# Shaping a Minibinder for an HPr Family Phosphocarrier Protein

The target is an HPr family phosphocarrier protein from Actinomycetes.

Target sequence: MYVEEFRVARPLTVDSAEELLLAMLGYTSRITVSSNGRSVNAPLLPTCSDVLRLRAGSVVTVTVEQGHRPEIDEDRLALREFVDRFQELTGG

The binder is a helical miniprotein of 67 residues.

Starting sequence: GPSVEEEEELAEILRKASLETKRRIVRAARAVLEGRISREDFRAVVRENVGRPDLIDAFAAHFGLNQ

Modelled complex:
Amino acid sequence: MYVEEFRVARPLTVDSAEELLLAMLGYTSRITVSSNGRSVNAPLLPTCSDVLRLRAGSVVTVTVEQGHRPEIDEDRLALREFVDRFQELTGG
Amino acid sequence: GPSVEEEEELAEILRKASLETKRRIVRAARAVLEGRISREDFRAVVRENVGRPDLIDAFAAHFGLNQ
Repeated sequence: MYVEEFRVARPLTVDSAEELLLAMLGYTSRITVSSNGRSVNAPLLPTCSDVLRLRAGSVVTVTVEQGHRPEIDEDRLALREFVDRFQELTGG
Repeated sequence: GPSVEEEEELAEILRKASLETKRRIVRAARAVLEGRISREDFRAVVRENVGRPDLIDAFAAHFGLNQ
């Protein structure tokens, strides 16, 4: 299990959340995004990201686990790509 | 939900798919969740673009479209 916490400058848009999901489609990892005591599984971000109530300065936690390819450290790779892309889309 | 083997096979299919195919599937899943199309419409999109009827349920589960 890998976890990373960071701040964002703005929320995801529906289209940005869709782009993020699209980028992650080859990973088997379970990715969960949490903020303000709420959590959304990554496949649901395009329709449910507003549940996180993100705004400028919000703290976001990403958890990645249960990837089926431990020999390549899949969860670490998925976390790195997801967080980099998420921060790119949210100005963090 | 999908077996480990189904999840691995689904992921490999998606890794090899064209960007256009990936986008069609993601947009179809979103459209179901937004109530714009039916779950059967999503299944048709997967059938047409992946050609694996044995994995359609796994695709639906992956995107949270349980039927």

The site spans helices and loops. The target's helices present the nonpolar side chains of V14, L21, L22, M24 and L25, the acidic pair E18 and E19, and a patch formed by P43, L44, P46 and T47. Its loops contribute G26, Y27, T28, H68 and R69.

All structures and outcomes here are computed predictions, with no laboratory measurement behind them. Each candidate carries a mutation made in the template, meaning the best design so far, and replaces that template only if it ranks higher.

## 1. R15E

Reversing a charge in binder helix 1 with R15E gives a candidate that ranks far lower. The arginine lies against target G26 and hydrogen-bonds to its backbone, despite the nearby positive charge of target R69. Glutamate forms a salt bridge with R69 but cannot donate that hydrogen bond, and binder E34 also loses touch with target T47. Pairing opposite charges evidently does not guarantee an improvement.

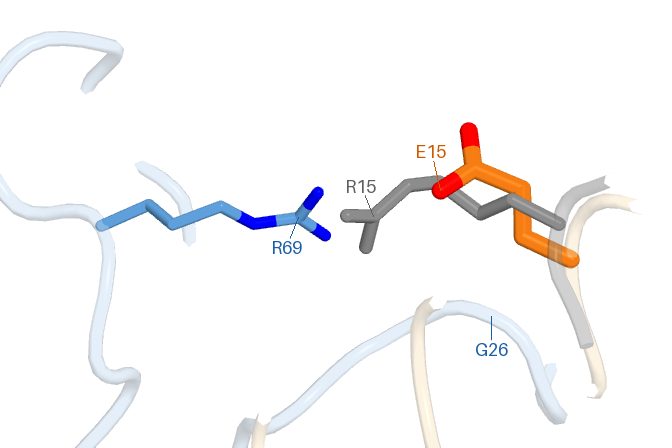
R15E beside target G26 and R69, with the old side chain in gray, the new one in orange and target residues in blue. Only one of the repeated predictions is pictured each time, with dashes for its possible hydrogen bonds; a bond that most other predictions lack is treated as absent in the text.

## 2. E8L

The E8L candidate ranks higher and becomes the template. Glutamate at this helix 1 position touches target H68, whereas leucine rests against both H68 and R69. A closer fit to this loop may explain the gain, which comes even though binder R15 loses its hydrogen bond and contact with target G26. R15 also no longer sits near the like charge of R69.

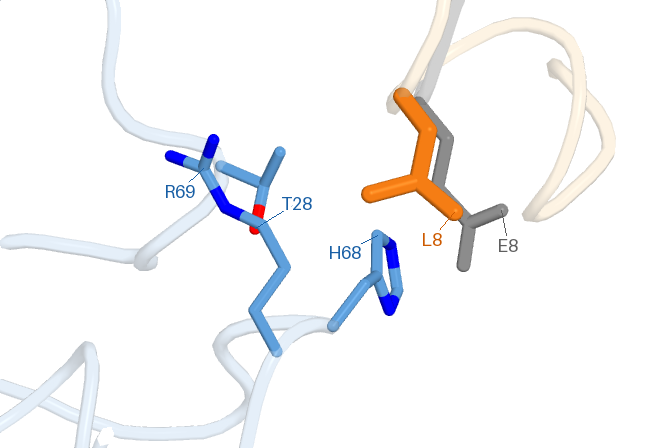
E8L with target T28, H68 and R69.

## 3. L8D

With L8D, the ranking stays about the same, so leucine is retained. Aspartate gives up the contact with target R69 but still touches H68 and adds a hydrogen bond to it. Binder R15 returns to target G26, close to R69, while binder L33 loses target L44. Polar contacts seem able to stand in for leucine's packing, so negative charge alone is unlikely to have been glutamate's drawback.

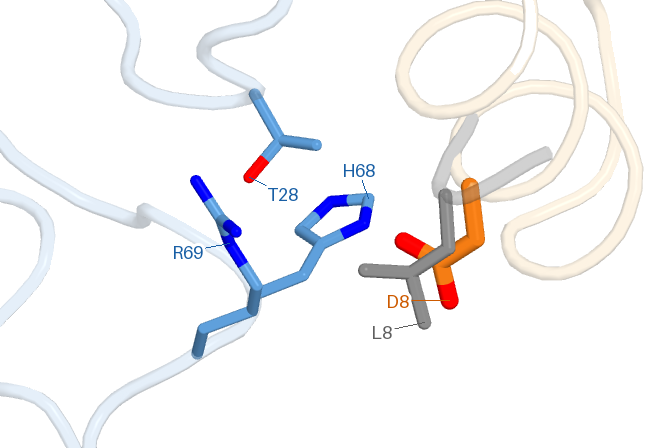
L8D beside target T28, H68 and R69.

## 4. A11S

Adding a hydroxyl to helix 1 through A11S leaves the rank essentially unchanged, and alanine stays. Alanine sits against target G26, while serine hydrogen-bonds to the G26 backbone and to target R69. Binder E12 gains a salt bridge with R69, although binder R15 brings a like charge close. The new bonds may only repay the cost of taking polar groups out of water.

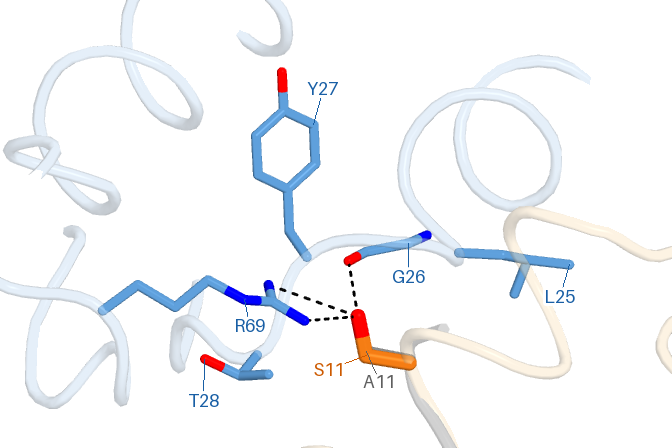
A11S among target L25, G26, Y27, T28 and R69.

## 5. F63L

F63L, in helix 4, ranks higher and is carried forward alongside E8L. Phenylalanine lies against target L21 and L25, while the smaller leucine only grazes L25 and P43. The gains appear elsewhere: binder A11 reaches target Y27, and binder H62 hydrogen-bonds to the backbone of target L25. Removing the ring plausibly lets neighboring parts of the binder settle against the target.

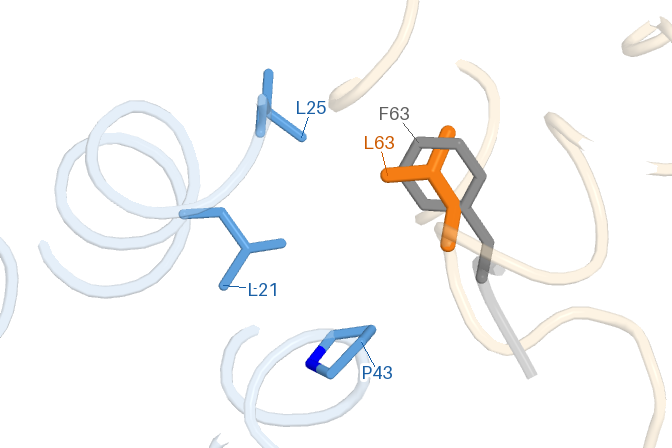
F63L facing target L21, L25 and P43.

## 6. L33I

The helix 2 mutation L33I ranks about level with the template and is not kept. Leucine touches target L44 and T47, but isoleucine, which branches closer to the backbone, reaches only T47. Binder A11 also loses target Y27, and binder R30 loses target V14. The interface appears to tolerate some loosening at these points.

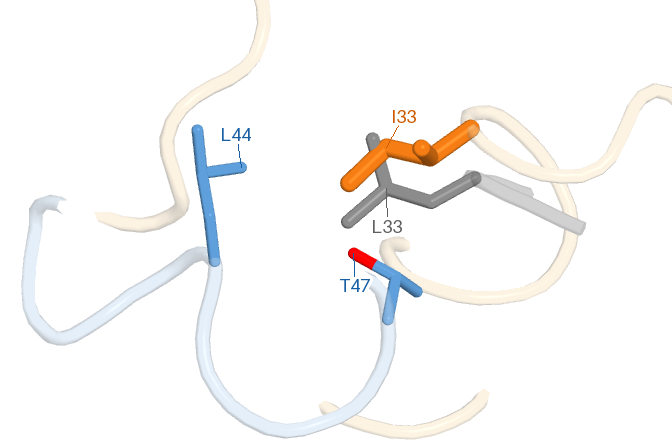
L33I next to target L44 and T47.

## 7. T21S

Removing a methyl group from helix 2 with T21S produces a higher-ranking candidate, which becomes the template. Neither threonine nor serine makes a lasting contact with the target, although binder H62 now touches target M24. A subtle shift within the binder is possible, but the contacts at position 21 do not explain the result.

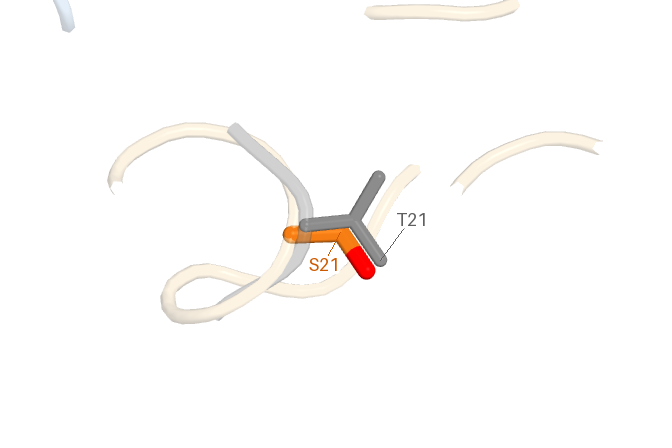
T21S, with no target residue near enough to be drawn.

## 8. H62K

H62K makes no appreciable difference to the rank, and histidine remains in helix 4. Histidine touches target M24 and hydrogen-bonds to the L25 backbone. Lysine instead lies along target L25 and bonds to the backbones of L25 and Y27. Both side chains can donate a hydrogen bond to this stretch of main chain, which may be why they serve equally well.

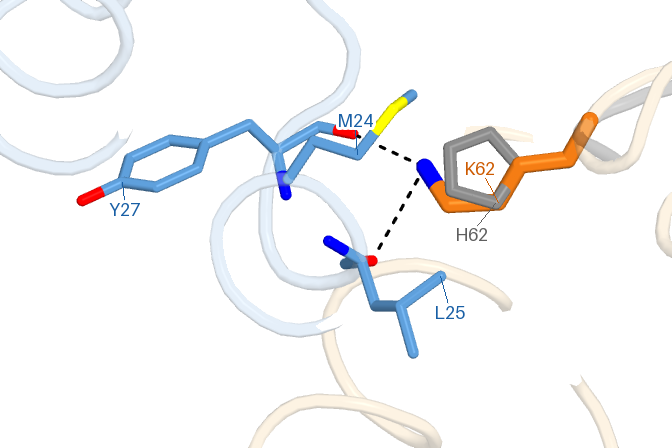
H62K with target M24, L25 and Y27.

## 9. L63F

The reversion L63F ranks lower, so the template keeps leucine. The ring recovers firm contact with target L21 and L25, but binder A11 loses target Y27, and binder H62 loses both target M24 and its bond to the L25 backbone. This mirrors candidate 5 and supports the inference that bulk at position 63 comes at the expense of more useful contacts.

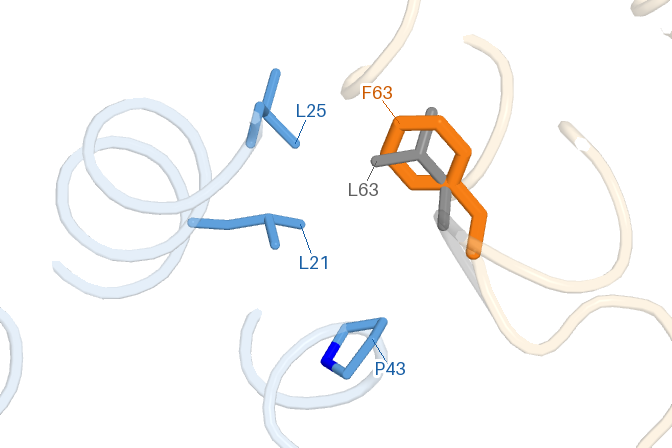
L63F facing target L21, L25 and P43.

## 10. E34L

A candidate carrying E34L ranks much like the template and is set aside. Glutamate in helix 2 touches target T47, whereas leucine finds no consistent partner. The salt bridge between binder R30 and target E18 also disappears, suggesting that neither interaction is essential in this setting.

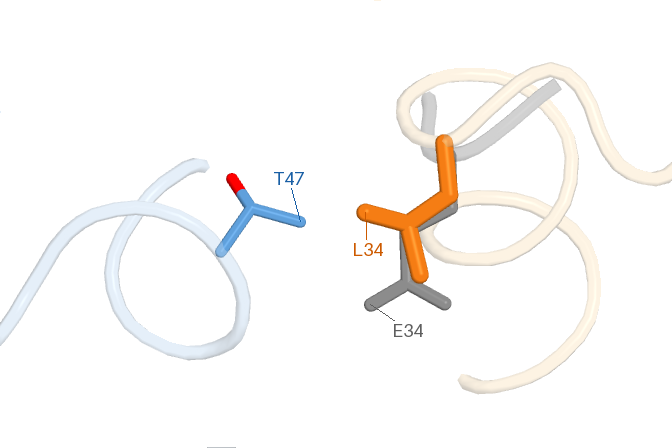
E34L near target T47.

## 11. A11N

With A11N, the design ranks far lower. Alanine fits against target G26 and Y27, while asparagine touches G26 and T28 and hydrogen-bonds to the G26 backbone and R69. Elsewhere, binder V26 trades target E18 for L22, binder R30 loses target P46, and binder H62 loses target M24. Serine makes the same hydrogen bonds without penalty in an earlier template, so asparagine's greater size is the likelier problem.

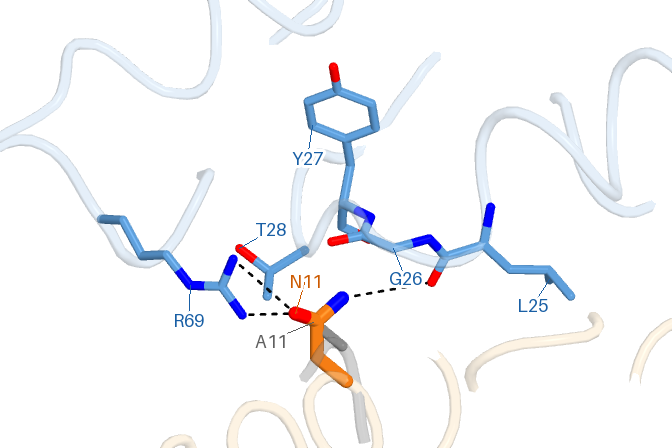
A11N among target L25, G26, Y27, T28 and R69.

## 12. L8F

Introducing an aromatic ring through L8F lowers the rank. In the current template, leucine nestles among target T28, H68 and R69, and phenylalanine retains only R69. Binder A11 loses target Y27, and binder R15 comes near the positive charge of R69. The rigid ring probably fits poorly between these loops, even though it is nonpolar like leucine.

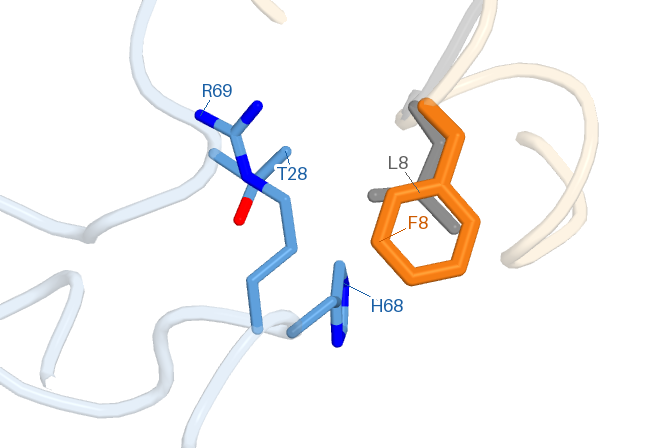
L8F with target T28, H68 and R69.

## 13. H62W

The H62W candidate ranks lower than the template. Tryptophan keeps histidine's contact with target M24 and spreads across Y27, T28 and the target's own R30, but the hydrogen bond to the L25 backbone is gone. Since histidine and lysine both make that bond, it may matter more here than the amount of surface covered.

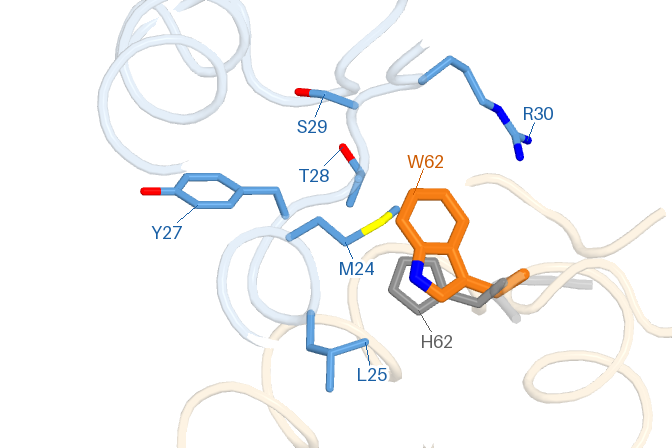
H62W beside target M24, L25, Y27, T28, S29 and R30.

## 14. E34Y

E34Y leaves the ranking roughly where it was, and glutamate is retained. Tyrosine touches target T47 just as glutamate does. Other contacts rearrange: binder L19 and V26 gain target L22, for example, while binder A11 loses target Y27 and binder R30 loses target V14. Together with E34L, this suggests that position 34 has little chemical preference.

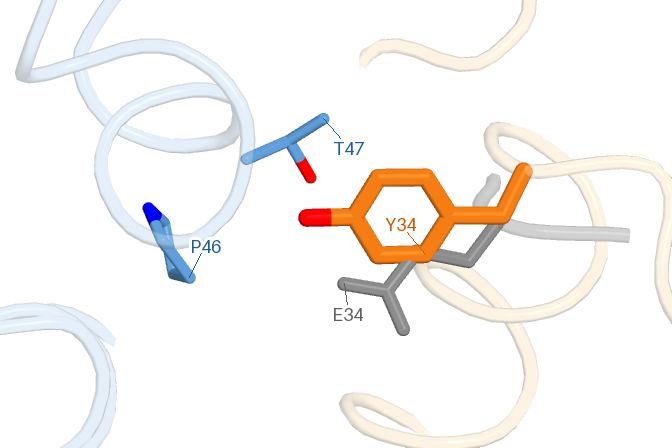
E34Y next to target P46 and T47.

## 15. A61S

The rank holds about steady with A61S, which is not adopted. Neither alanine nor serine at this helix 4 position consistently reaches the target, and no other contacts change. A small substitution outside the contact surface presumably has little to act on, even beside H62.

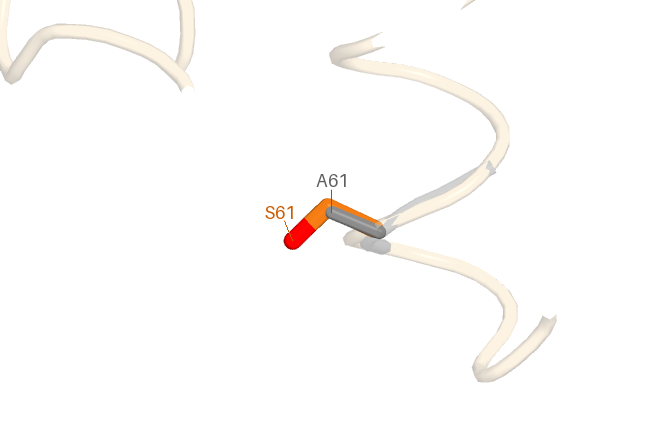
A61S, with no target residue close enough to appear.

## 16. A11F

The A11F mutation sends the candidate far lower in rank. Despite its size, phenylalanine touches only target G26, where alanine touches both G26 and Y27. Binder L8 loses target H68, and binder H62 loses target M24. Glycine has no side chain and allows a helix to approach closely, so a large residue opposite it probably props the surfaces apart.

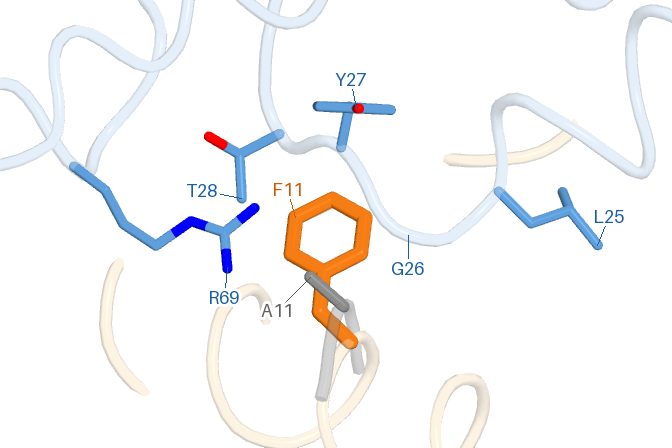
A11F among target L25, G26, Y27, T28 and R69.

## 17. L19F

L19F, in helix 2, ranks on a par with the template and is not carried forward. Leucine only brushes target L22, while phenylalanine rests against it. Binder V26 shifts from target E18 to L22 and binder R27 gains packing against E18, but binder R23 loses its salt bridge with target E19, and binder A11 loses target Y27. The gains and losses appear to cancel.

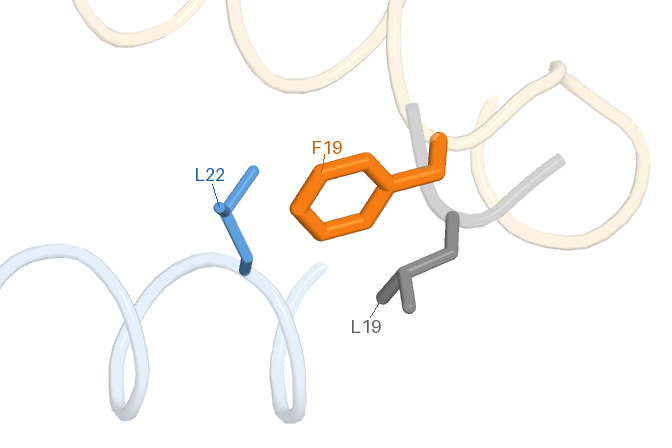
L19F beside target L22.

## 18. L8D

Made in a template that now includes T21S/F63L, L8D again ranks about the same, and leucine stays. Aspartate exchanges leucine's spread over target T28, H68 and R69 for contact and a hydrogen bond with H68. Binder R15 regains its bond to the target G26 backbone, near R69, while binder A11 loses target Y27. As in candidate 3, the polar arrangement seems a workable alternative.

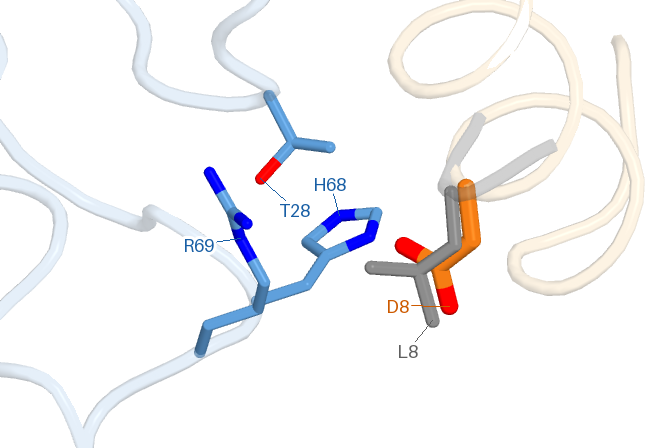
L8D with target T28, H68 and R69.

## The resulting design

The best design overall is candidate 7, which carries E8L/T21S/F63L. It ranks far higher than the starting design, and its interface is predicted with confidence.

Final sequence: GPSVEEELELAEILRKASLESKRRIVRAARAVLEGRISREDFRAVVRENVGRPDLIDAFAAHLGLNQ

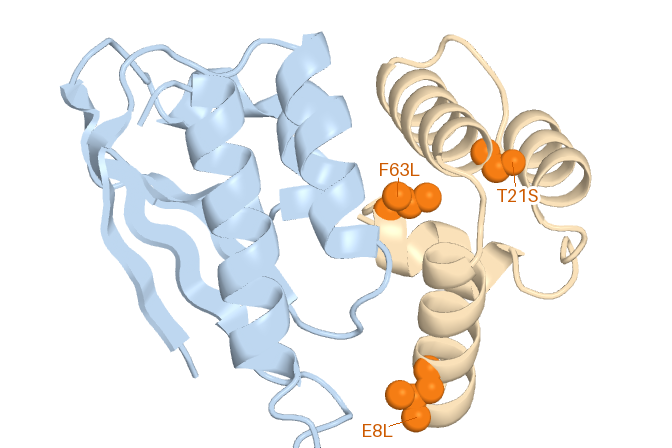
The whole final complex, with the target in pale blue, the binder in pale orange and the side chains changed by E8L/T21S/F63L as orange spheres.

## What this target wants from a binder

In the predicted complex, binder helix 2 carries much of the interface. V26 meets target L21 and L25, with K22 and the helix 1 residue L14 also covering L25. Binder R23, R27 and R30 pair with the target's acidic E18 and E19. These positions are not varied, so their importance is inferred from contacts alone. Nearby, the binder tolerates phenylalanine at 19, isoleucine at 33, and leucine or tyrosine at 34.

Along helix 1, where V4 and E7 meet target H68, the predictions favor a close fit to the loops. Position 11 needs a small side chain, alanine or serine, opposite target G26. Position 8 does better with leucine or aspartate than with glutamate or phenylalanine. At position 15, arginine is strongly preferred to glutamate, at least in the starting design.

In helix 4, the predictions favor histidine or lysine at 62, able to bond to the target's L25 backbone, and leucine over phenylalanine at 63. Serine is preferred to threonine at binder position 21, for reasons that remain unclear. The main thing to avoid is excess bulk at binder positions 8, 11, 62 and 63, where every aromatic replacement tried ranks lower, even when the new side chain touches more of the target.